Interviewer: A phenylalanine on a loop marks this site on the target, a TfoX N-terminal domain-containing protein from Actinomycetes. The binder is a helical minibinder of 78 residues.

The target sequence is: MRRVSTSRSTVDHLLEQLEPLPVRVRAMFGEYGLYCDERFVGVVCDDVLHLKPTAATEGLAEGSPYPGAKPHRIVGADAVEDPALLQRLVAGTAEALPARRR

The starting binder is: QLYYNFTDKELNEMIKVIQDTLKRMGVSSLSEIEDPSMFAFVVAMEWYDETGLSGEEGDKKEDEVGEIVKAAVEKAKQ

Predicted complex (target, then binder):
Amino acid sequence: MRRVSTSRSTVDHLLEQLEPLPVRVRAMFGEYGLYCDERFVGVVCDDVLHLKPTAATEGLAEGSPYPGAKPHRIVGADAVEDPALLQRLVAGTAEALPARRR
Amino acid sequence: QLYYNFTDKELNEMIKVIQDTLKRMGVSSLSEIEDPSMFAFVVAMEWYDETGLSGEEGDKKEDEVGEIVKAAVEKAKQ
């Protein structure tokens, strides 16, 4: 496969499930970075949300979003469809990360 | 291209992230990369994370890193 991409519908669904958290996405080459409270919390790659490894994501399976990428924590469909859980994972990841500067 | 007001630290971090990414893939050069766009995405996201940049400047630099790295891979494969 030459390119992996994420559909807009996947991103739109994630954003809906994450309301009213202060989240946004930024597209690059058909994939997305996810930010919460101005912190870079993870990526959406091949239609799958990957969150940075923090204490908030310890229960999730580990995997890289693409060969060569650092390990992330994989958010499965069961978590995506549970807004309370998804919001805890995303907000908890943001709280565990340092505020961005510069 | 490299004159988009990147500091020396930001440029050195880009080189480091590229090298680390190649190492994790088990390859030694950009010419071995099959998918320039995905390699560029991975490098740009990690670079953005490692530099701690934010706001409009950070967003623009992240995009520029992606384009620079993609172009570098494409050139290496010529």

What kind of evidence do we have?

Designer: Every structure and outcome here is predicted, and none comes from measurement. Each design is compared with the baseline, the best binder so far.

Interviewer: What happens when the binder takes Arg24 to Leu, Tyr48 to Val and Leu53 to Gln?

Designer: That is computed to be strongly unfavorable. Leu24, in helix 1, loses arginine's hydrogen bond to the backbone of target Gly68. In helix 2, Tyr48 lies against target Tyr35, Phe40 and Arg100, whereas valine only grazes the two rings. Loop residue Gln53 finds no lasting partner.

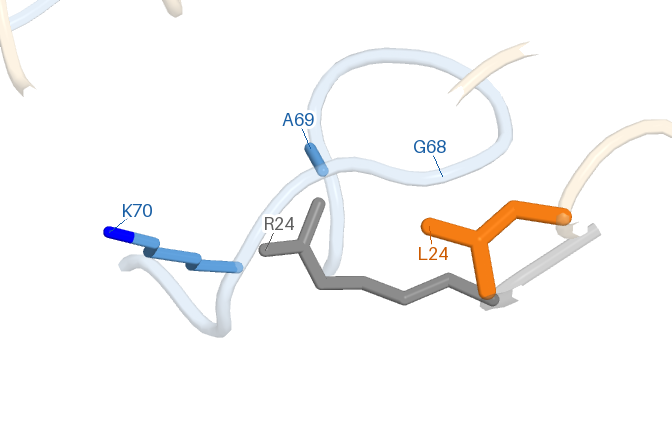
Binder Arg24 to Leu, with the old side chain gray, the new one orange, and target Gly68, Ala69 and Lys70 blue. Here and below, any dashes link polar atoms that lie close in one sampled model; the description keeps to bonds found in a majority of the models.

Interviewer: And Met45 to Tyr, Glu46 to Gln and Ser54 to Glu?

Designer: These are computed to be neutral, so the baseline stays. Tyr45 keeps target Phe40 and Val43 while exchanging Met28 for His72. Gln46 replaces a salt bridge to target Lys70 with a hydrogen bond to its backbone, and Glu54 rests on target Arg100 as serine does. The exchanges may balance out.

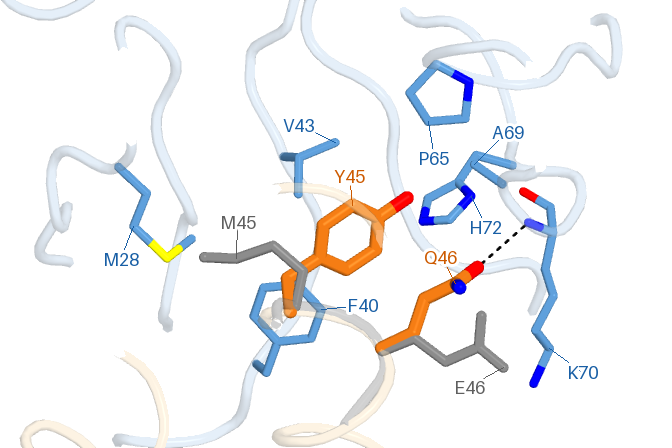
Binder Met45 to Tyr and Glu46 to Gln, with target Phe40, Val43, Lys70 and His72.

Interviewer: How about Arg24 to Val, Tyr48 to Asp and Asp59 to Trp?

Designer: The computed effect is very unfavorable. Val24 lacks the hydrogen bond to target Gly68. Asp48 makes polar contacts with target Tyr35 and Arg100 but abandons Phe40. In helix 3, Trp59 leans on target Arg24 and Arg26 without aspartate's salt bridge. The new contacts apparently cannot repay those losses.

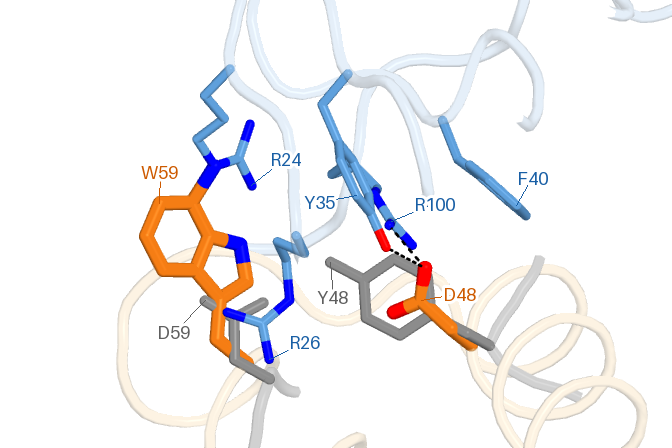
Binder Tyr48 to Asp and Asp59 to Trp, with target Arg26, Tyr35, Phe40 and Arg100.

Interviewer: What of Ser37 to Lys, Leu53 to Met and Asp59 to Leu?

Designer: Little change is computed. Lys37 keeps serine's contact with target Phe29, and Met53 stays peripheral. Leu59 gives up the salt bridge to target Arg26 but lies against it, Arg24 and Tyr35, suggesting that this bridge is replaceable.

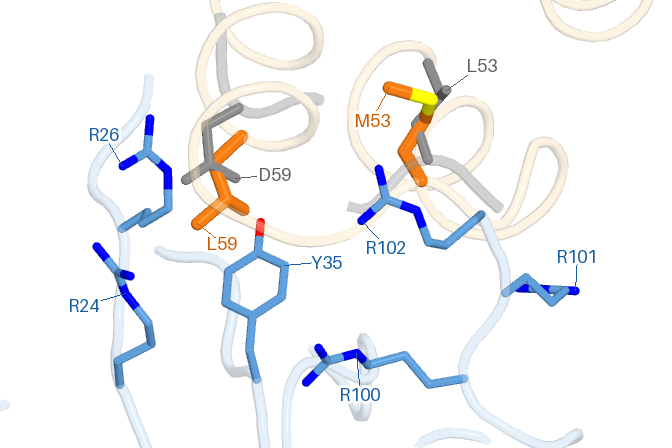
Binder Asp59 to Leu and Leu53 to Met, with target Arg24, Arg26, Tyr35 and Arg101.

Interviewer: Suppose we take Met45 to Ala, Ser54 to Ala and Asp59 to Glu.

Designer: This design is computed to be unfavorable. Ala45 retains target Phe40 but no longer reaches Met28 or Val43. That lost packing may outweigh Ala54's backbone hydrogen bond with target Arg101 and Glu59's added salt bridge to target Arg24.

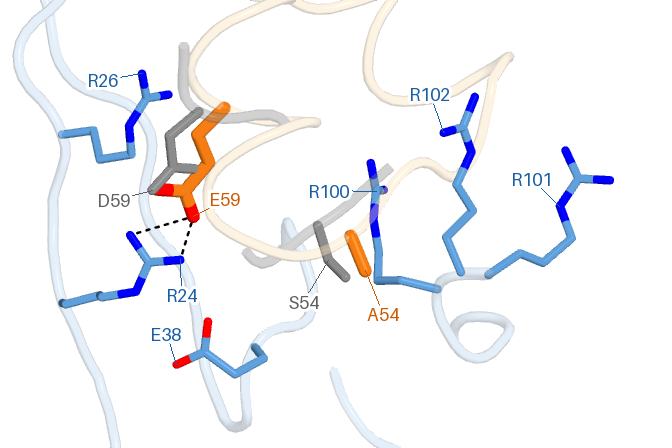
Binder Asp59 to Glu and Ser54 to Ala, with target Arg24, Arg26, Arg100 and Arg101.

Interviewer: How do Phe39 to Met, Glu46 to Gln and the binder's Lys70 to Asn fare?

Designer: Together they are computed to be highly unfavorable. Met39 loses a faint contact with target Tyr66, and Gln46 again drops its salt bridge. Asn70 still meets target Phe29, though binder Glu67 no longer does. Since Gln46 also appears in a neutral design, the contacts leave so large a setback unexplained.

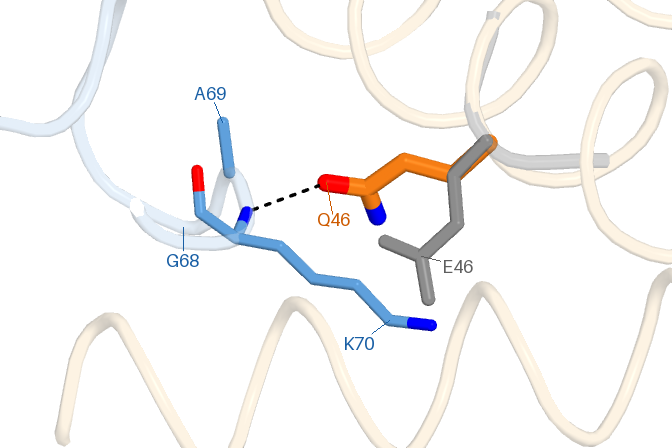
Binder Glu46 to Gln, with target Gly68, Ala69 and Lys70.

Interviewer: And Asp49 to Tyr, Asp59 to Gln and Glu62 to Ile?

Designer: The prediction is strongly unfavorable. Binder Asp49 forms salt bridges with target Lys52 and Arg100, while Asp59 and Glu62 pair with target Arg26. All these bridges vanish, although Tyr49 still covers target Phe40 and Gln59 hydrogen-bonds to Arg26. Removing so much negative charge probably suits this basic surface poorly.

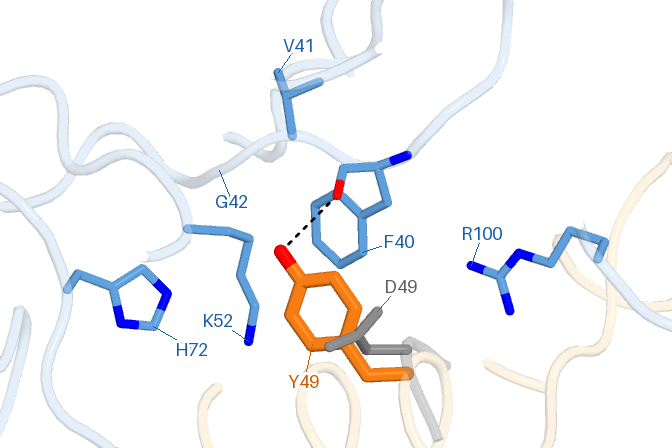
Binder Asp49 to Tyr, with target Phe40, Lys52 and Arg100.

Interviewer: What comes of Met38 to Glu, Phe41 to Met and Glu46 to Ile?

Designer: A large unfavorable change is computed. Binder Phe41 nestles among target Met28, Glu31, Tyr32 and Val43, and methionine trades the latter two for Phe29 and Tyr66. The binder's new Glu38 loses contact with target Glu31, a like charge, and Ile46 cannot form a salt bridge with target Lys70. Any of these could contribute.

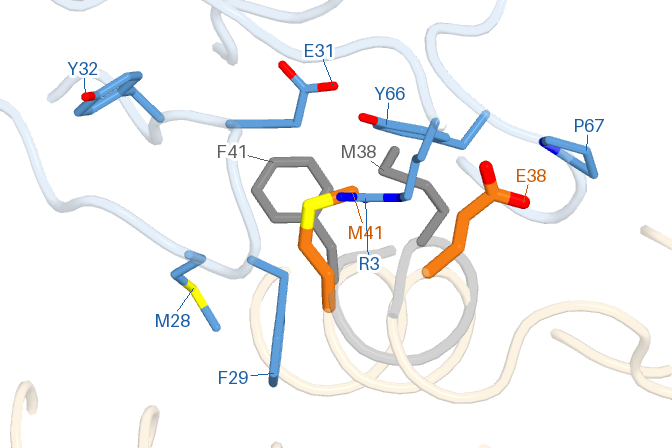
Binder Phe41 to Met and Met38 to Glu, with target Met28, Glu31, Tyr32 and Tyr66.

Interviewer: What about Ala40 to Ile, Phe41 to Leu and Gly52 to Ala?

Designer: These are computed to be very unfavorable too, and the binder shifts on the target. Ile40 stays on target Phe29, but Leu41 misses target Tyr32 and Val43, as methionine does. Ala52 loses glycine's backbone hydrogen bond with target Arg101, perhaps because the binder's loop needs glycine's flexibility.

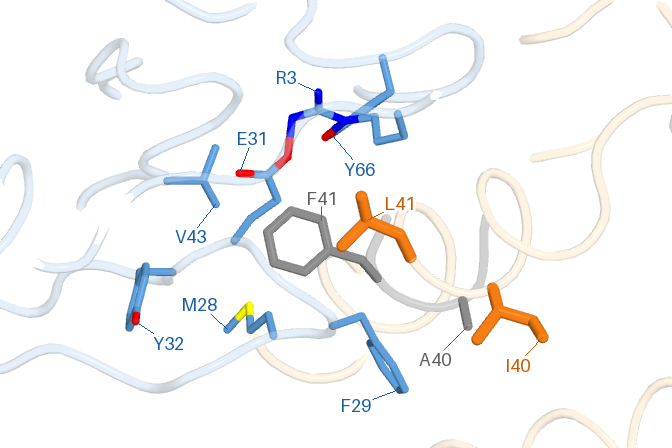
Binder Phe41 to Leu and Ala40 to Ile, with target Phe29, Tyr32 and Val43.

Interviewer: And Thr21 to Phe, Asp35 to Glu and Glu62 to Met?

Designer: This set is computed to be favorable and becomes the baseline. Phe21 keeps threonine's contact with target Gly68 and adds Tyr66, to which the longer Glu35 now hydrogen-bonds. Met62 exchanges polar contacts with target Arg26 and Tyr35 for packing against Met28 and Phe40. Covering these nonpolar surfaces plausibly helps, though no edit is isolated.

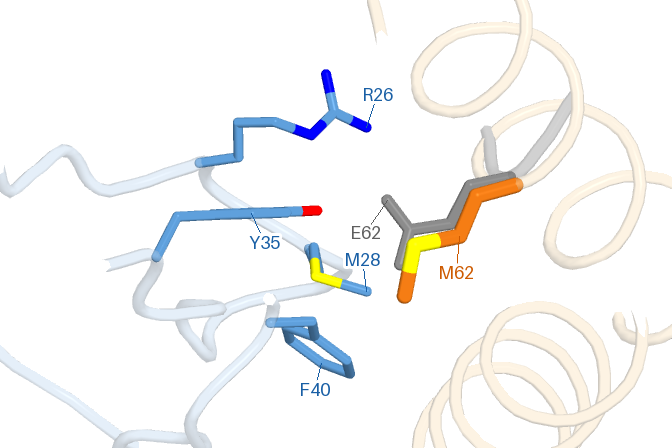
Binder Glu62 to Met, with target Arg26, Met28, Tyr35 and Phe40.

Interviewer: From there, what do Phe21 to Trp, Glu46 to Met and Tyr48 to Arg do?

Designer: They are computed to be strongly unfavorable, with the binder displaced. Trp21 moves from target Tyr66 and Gly68 to Pro67, and Met46 leaves target Lys70 for Tyr66. Arg48 still reaches target Tyr35 and Phe40 but loses Arg101, and its positive charge may be unwelcome near the target's arginines.

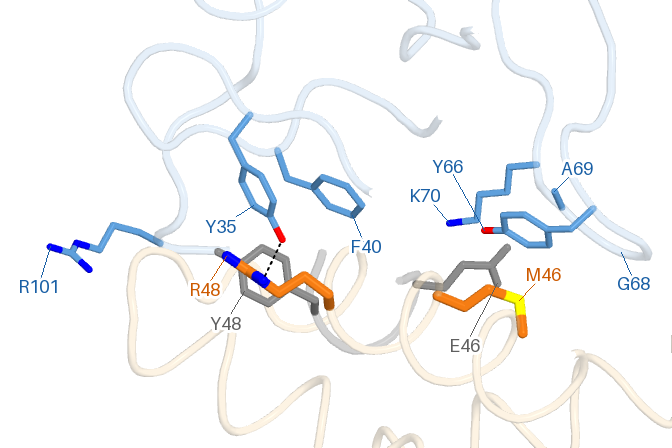
Binder Tyr48 to Arg and Glu46 to Met, with target Tyr35, Phe40, Tyr66 and Lys70.

Interviewer: How about Leu53 to Glu, Met62 to Ile and the binder's Lys70 to Met?

Designer: The computed result is unfavorable. Glu53 remains at the fringe, and Met70 keeps target Phe29. Ile62 loses methionine's contact with target Phe40 and only brushes Met28, so a shorter, branched side chain may lack the necessary reach.

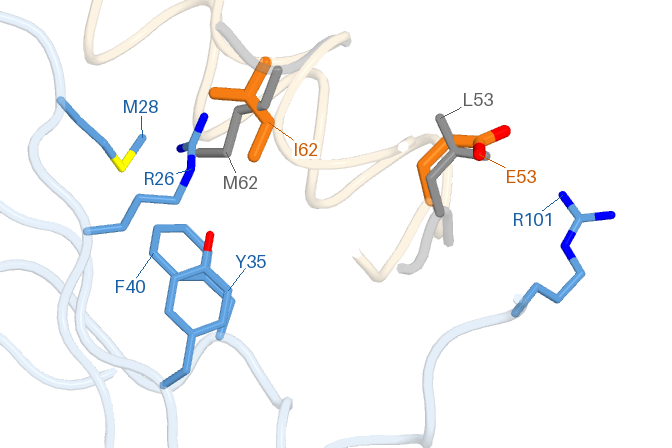
Binder Met62 to Ile and Leu53 to Glu, with target Met28, Phe40 and Arg101.

Interviewer: What of Met38 to Lys, Met45 to Ala and Asp59 to Glu?

Designer: They are computed to be favorable, and all three join the baseline. Lys38 stays against target Tyr66 and swaps contact with Glu31 for a salt bridge to Asp46. Ala45 keeps target Phe40 but loses His72, while Glu59 preserves the bridges to target Arg24 and Arg26 and adds contact with Tyr35. Ala45 and Glu59 also occur in an earlier unfavorable design. Lys38 could make the difference, or binder Met62 may now cover for the lost methionine.

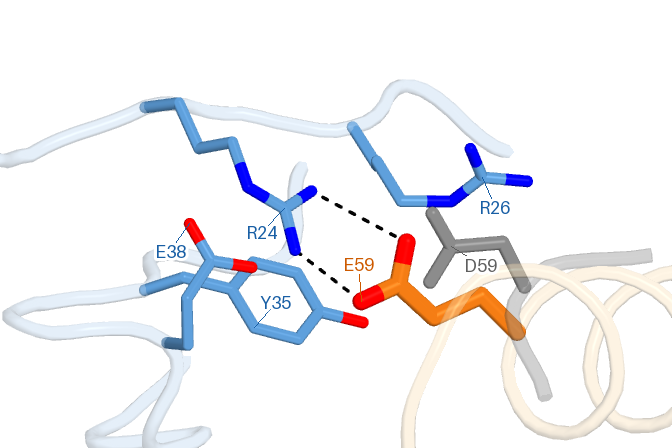
Binder Asp59 to Glu, with target Arg24, Arg26, Tyr35 and Glu38.

Interviewer: And Glu13 to Thr, Ser37 to Asn and Glu64 to Ala?

Designer: That combination is computed to be neutral and is not kept. Binder positions 13 and 64 have no persistent target partner before or after, and Asn37 meets target Phe29 as serine does.

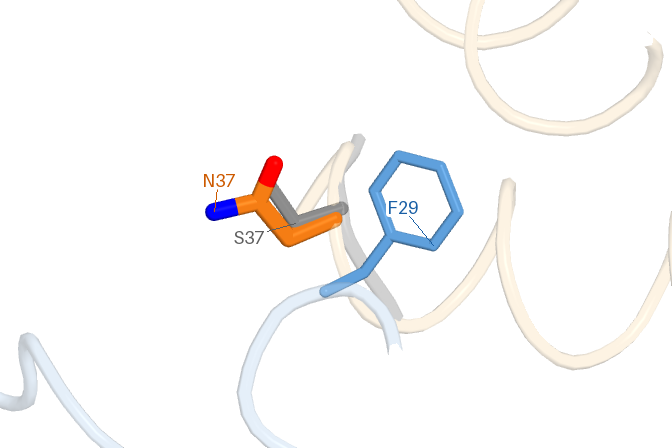
Binder Ser37 to Asn, with target Phe29.

Interviewer: Suppose the edits are Met25 to His, Ser54 to Ala and Asp63 to Glu.

Designer: The prediction is essentially unchanged, so the baseline holds. His25 touches target Pro67 instead of Tyr66. Ala54 stays on target Arg100 without serine's hydrogen bond to the Arg101 backbone, and Glu63 preserves aspartate's salt bridge with target Arg26.

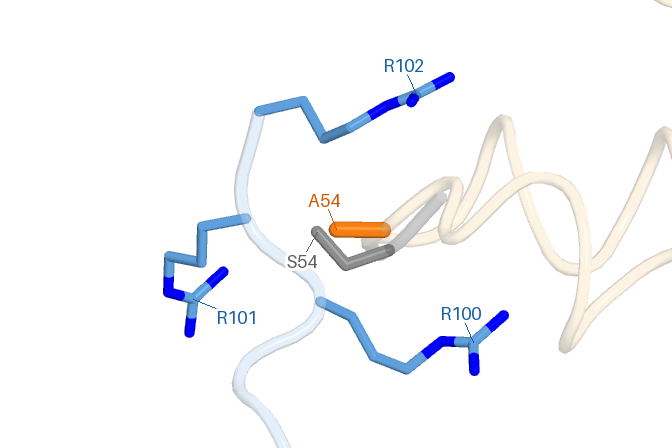
Binder Ser54 to Ala, with target Arg100, Arg101 and Arg102.

Interviewer: What happens with Phe41 to Tyr, Ala45 to Leu and the binder's Lys70 to His?

Designer: A strongly unfavorable effect is computed. Tyr41 hydrogen-bonds to the backbone of target Tyr32 but loses phenylalanine's packing against that residue and Cys45. Leu45 adds target Val43, while His70 lets go of target Phe29. Extra bulk on neighboring turns of helix 2 may disturb its fit, since binder Ala40, Ala44 and Asp49 also lose packing.

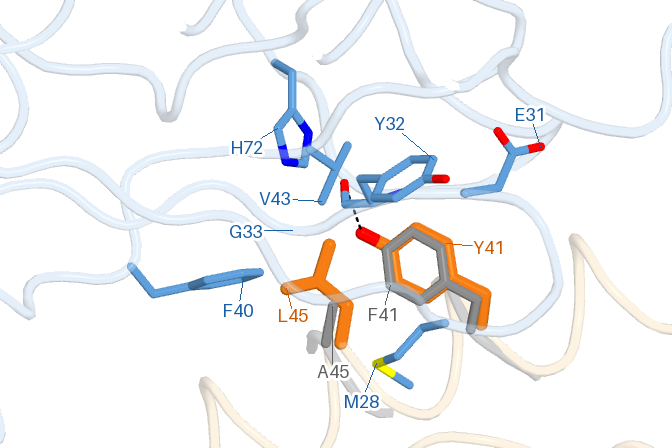
Binder Phe41 to Tyr and Ala45 to Leu, with target Met28, Tyr32, Phe40 and Val43.

Interviewer: How do Phe39 to Met, Ser54 to Ala and Asp63 to Glu compare?

Designer: They are computed to be about neutral and are not carried forward. Met39 only skims target Tyr66, where phenylalanine sits snugly. Ala54 bonds to target Arg101 through its backbone, and Glu63 keeps the bridge to target Arg26, so much of the interface persists.

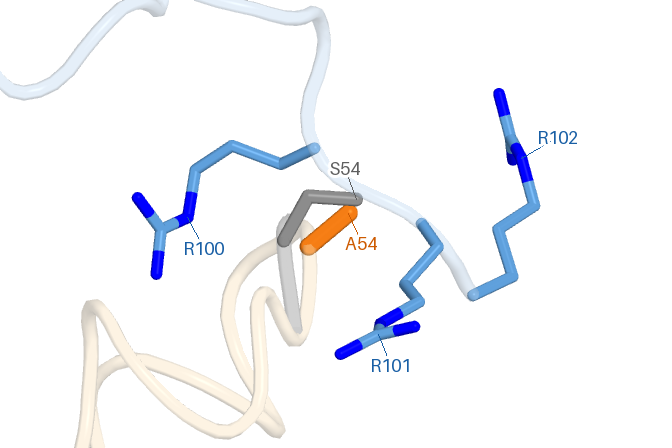
Binder Ser54 to Ala, with the target's Arg100, Arg101 and Arg102.

Interviewer: And the binder's Arg24 to Leu, Tyr48 to Phe and Glu59 to Arg?

Designer: That design is computed to be unfavorable. Phe48 reproduces tyrosine's contacts, but Leu24 loses the hydrogen bond to target Gly68. Arg59 gains a salt bridge with target Glu38 while placing positive charge beside target Arg24 and Arg26, probably turning attraction there into repulsion.

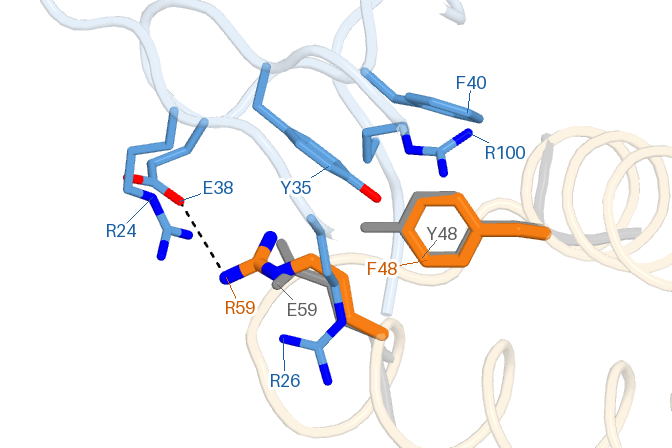
Binder Glu59 to Arg and Tyr48 to Phe, with target Arg24, Arg26, Glu38 and Phe40.

Interviewer: What about Glu35 to Phe, Phe39 to Asp and Tyr48 to Arg?

Designer: The computed outcome is very unfavorable. The binder cannot be placed reliably, so its new contacts are unknown. In the baseline, Glu35 is marginal, Phe39 lies against target Tyr66, and Tyr48 covers target Phe40 and Arg100. Replacing both rings with charges is a possible cause.

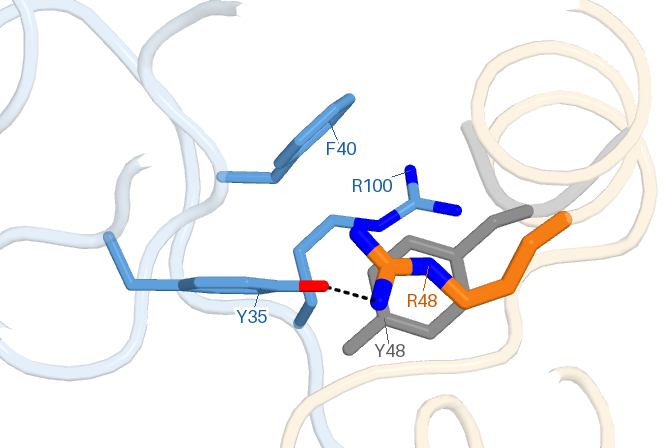
Binder Tyr48 to Arg, with target Tyr35, Phe40 and Arg100.

Interviewer: Which design comes out best overall?

Designer: The one carrying Thr21 to Phe, Asp35 to Glu, Met38 to Lys, Met45 to Ala, Asp59 to Glu and Glu62 to Met. It is computed to be far more favorable than the start, with a confidently predicted interface.

Its sequence is: QLYYNFTDKELNEMIKVIQDFLKRMGVSSLSEIEEPSKFAFVVAAEWYDETGLSGEEGEKKMDEVGEIVKAAVEKAKQ

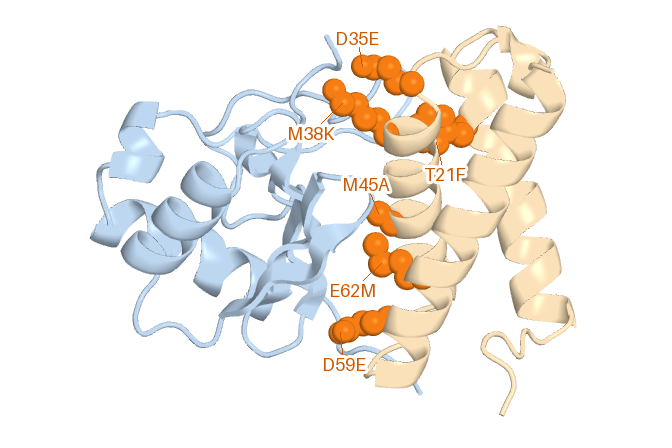
The whole final complex, with the target pale blue, the binder pale orange, and side chains that differ from the start as orange spheres.

Interviewer: So what does this target want from a binder?

Designer: The predictions favor a nonpolar center with complementary charges around it, though grouped edits make each position's role an inference. Helix 2 carries the center, with Phe41 against target Met28, Tyr32 and Val43, and an aromatic ring at 48 against target Phe40 and Arg100. Alanine suffices at 45 in a binder whose Met62 reaches target Met28 and Phe40. Binder Phe21 covers target Tyr66, and binder Arg24 hydrogen-bonds to the same loop.

Around that center, they favor acidic binder residues: 46 and 50 near target Lys70, 49 with target Lys52 and Arg100, and 59 and 63 by target Arg26. Binder Lys38 complements target Asp46, and Gly52 bonds to the backbone of target Arg101. Binder positions 37 and 54 appear tolerant. The predictions argue against replacing Phe41, even with tyrosine, and against losing the ring at 48, putting isoleucine at 62, removing several acids together, or facing the target's arginines with positive charge.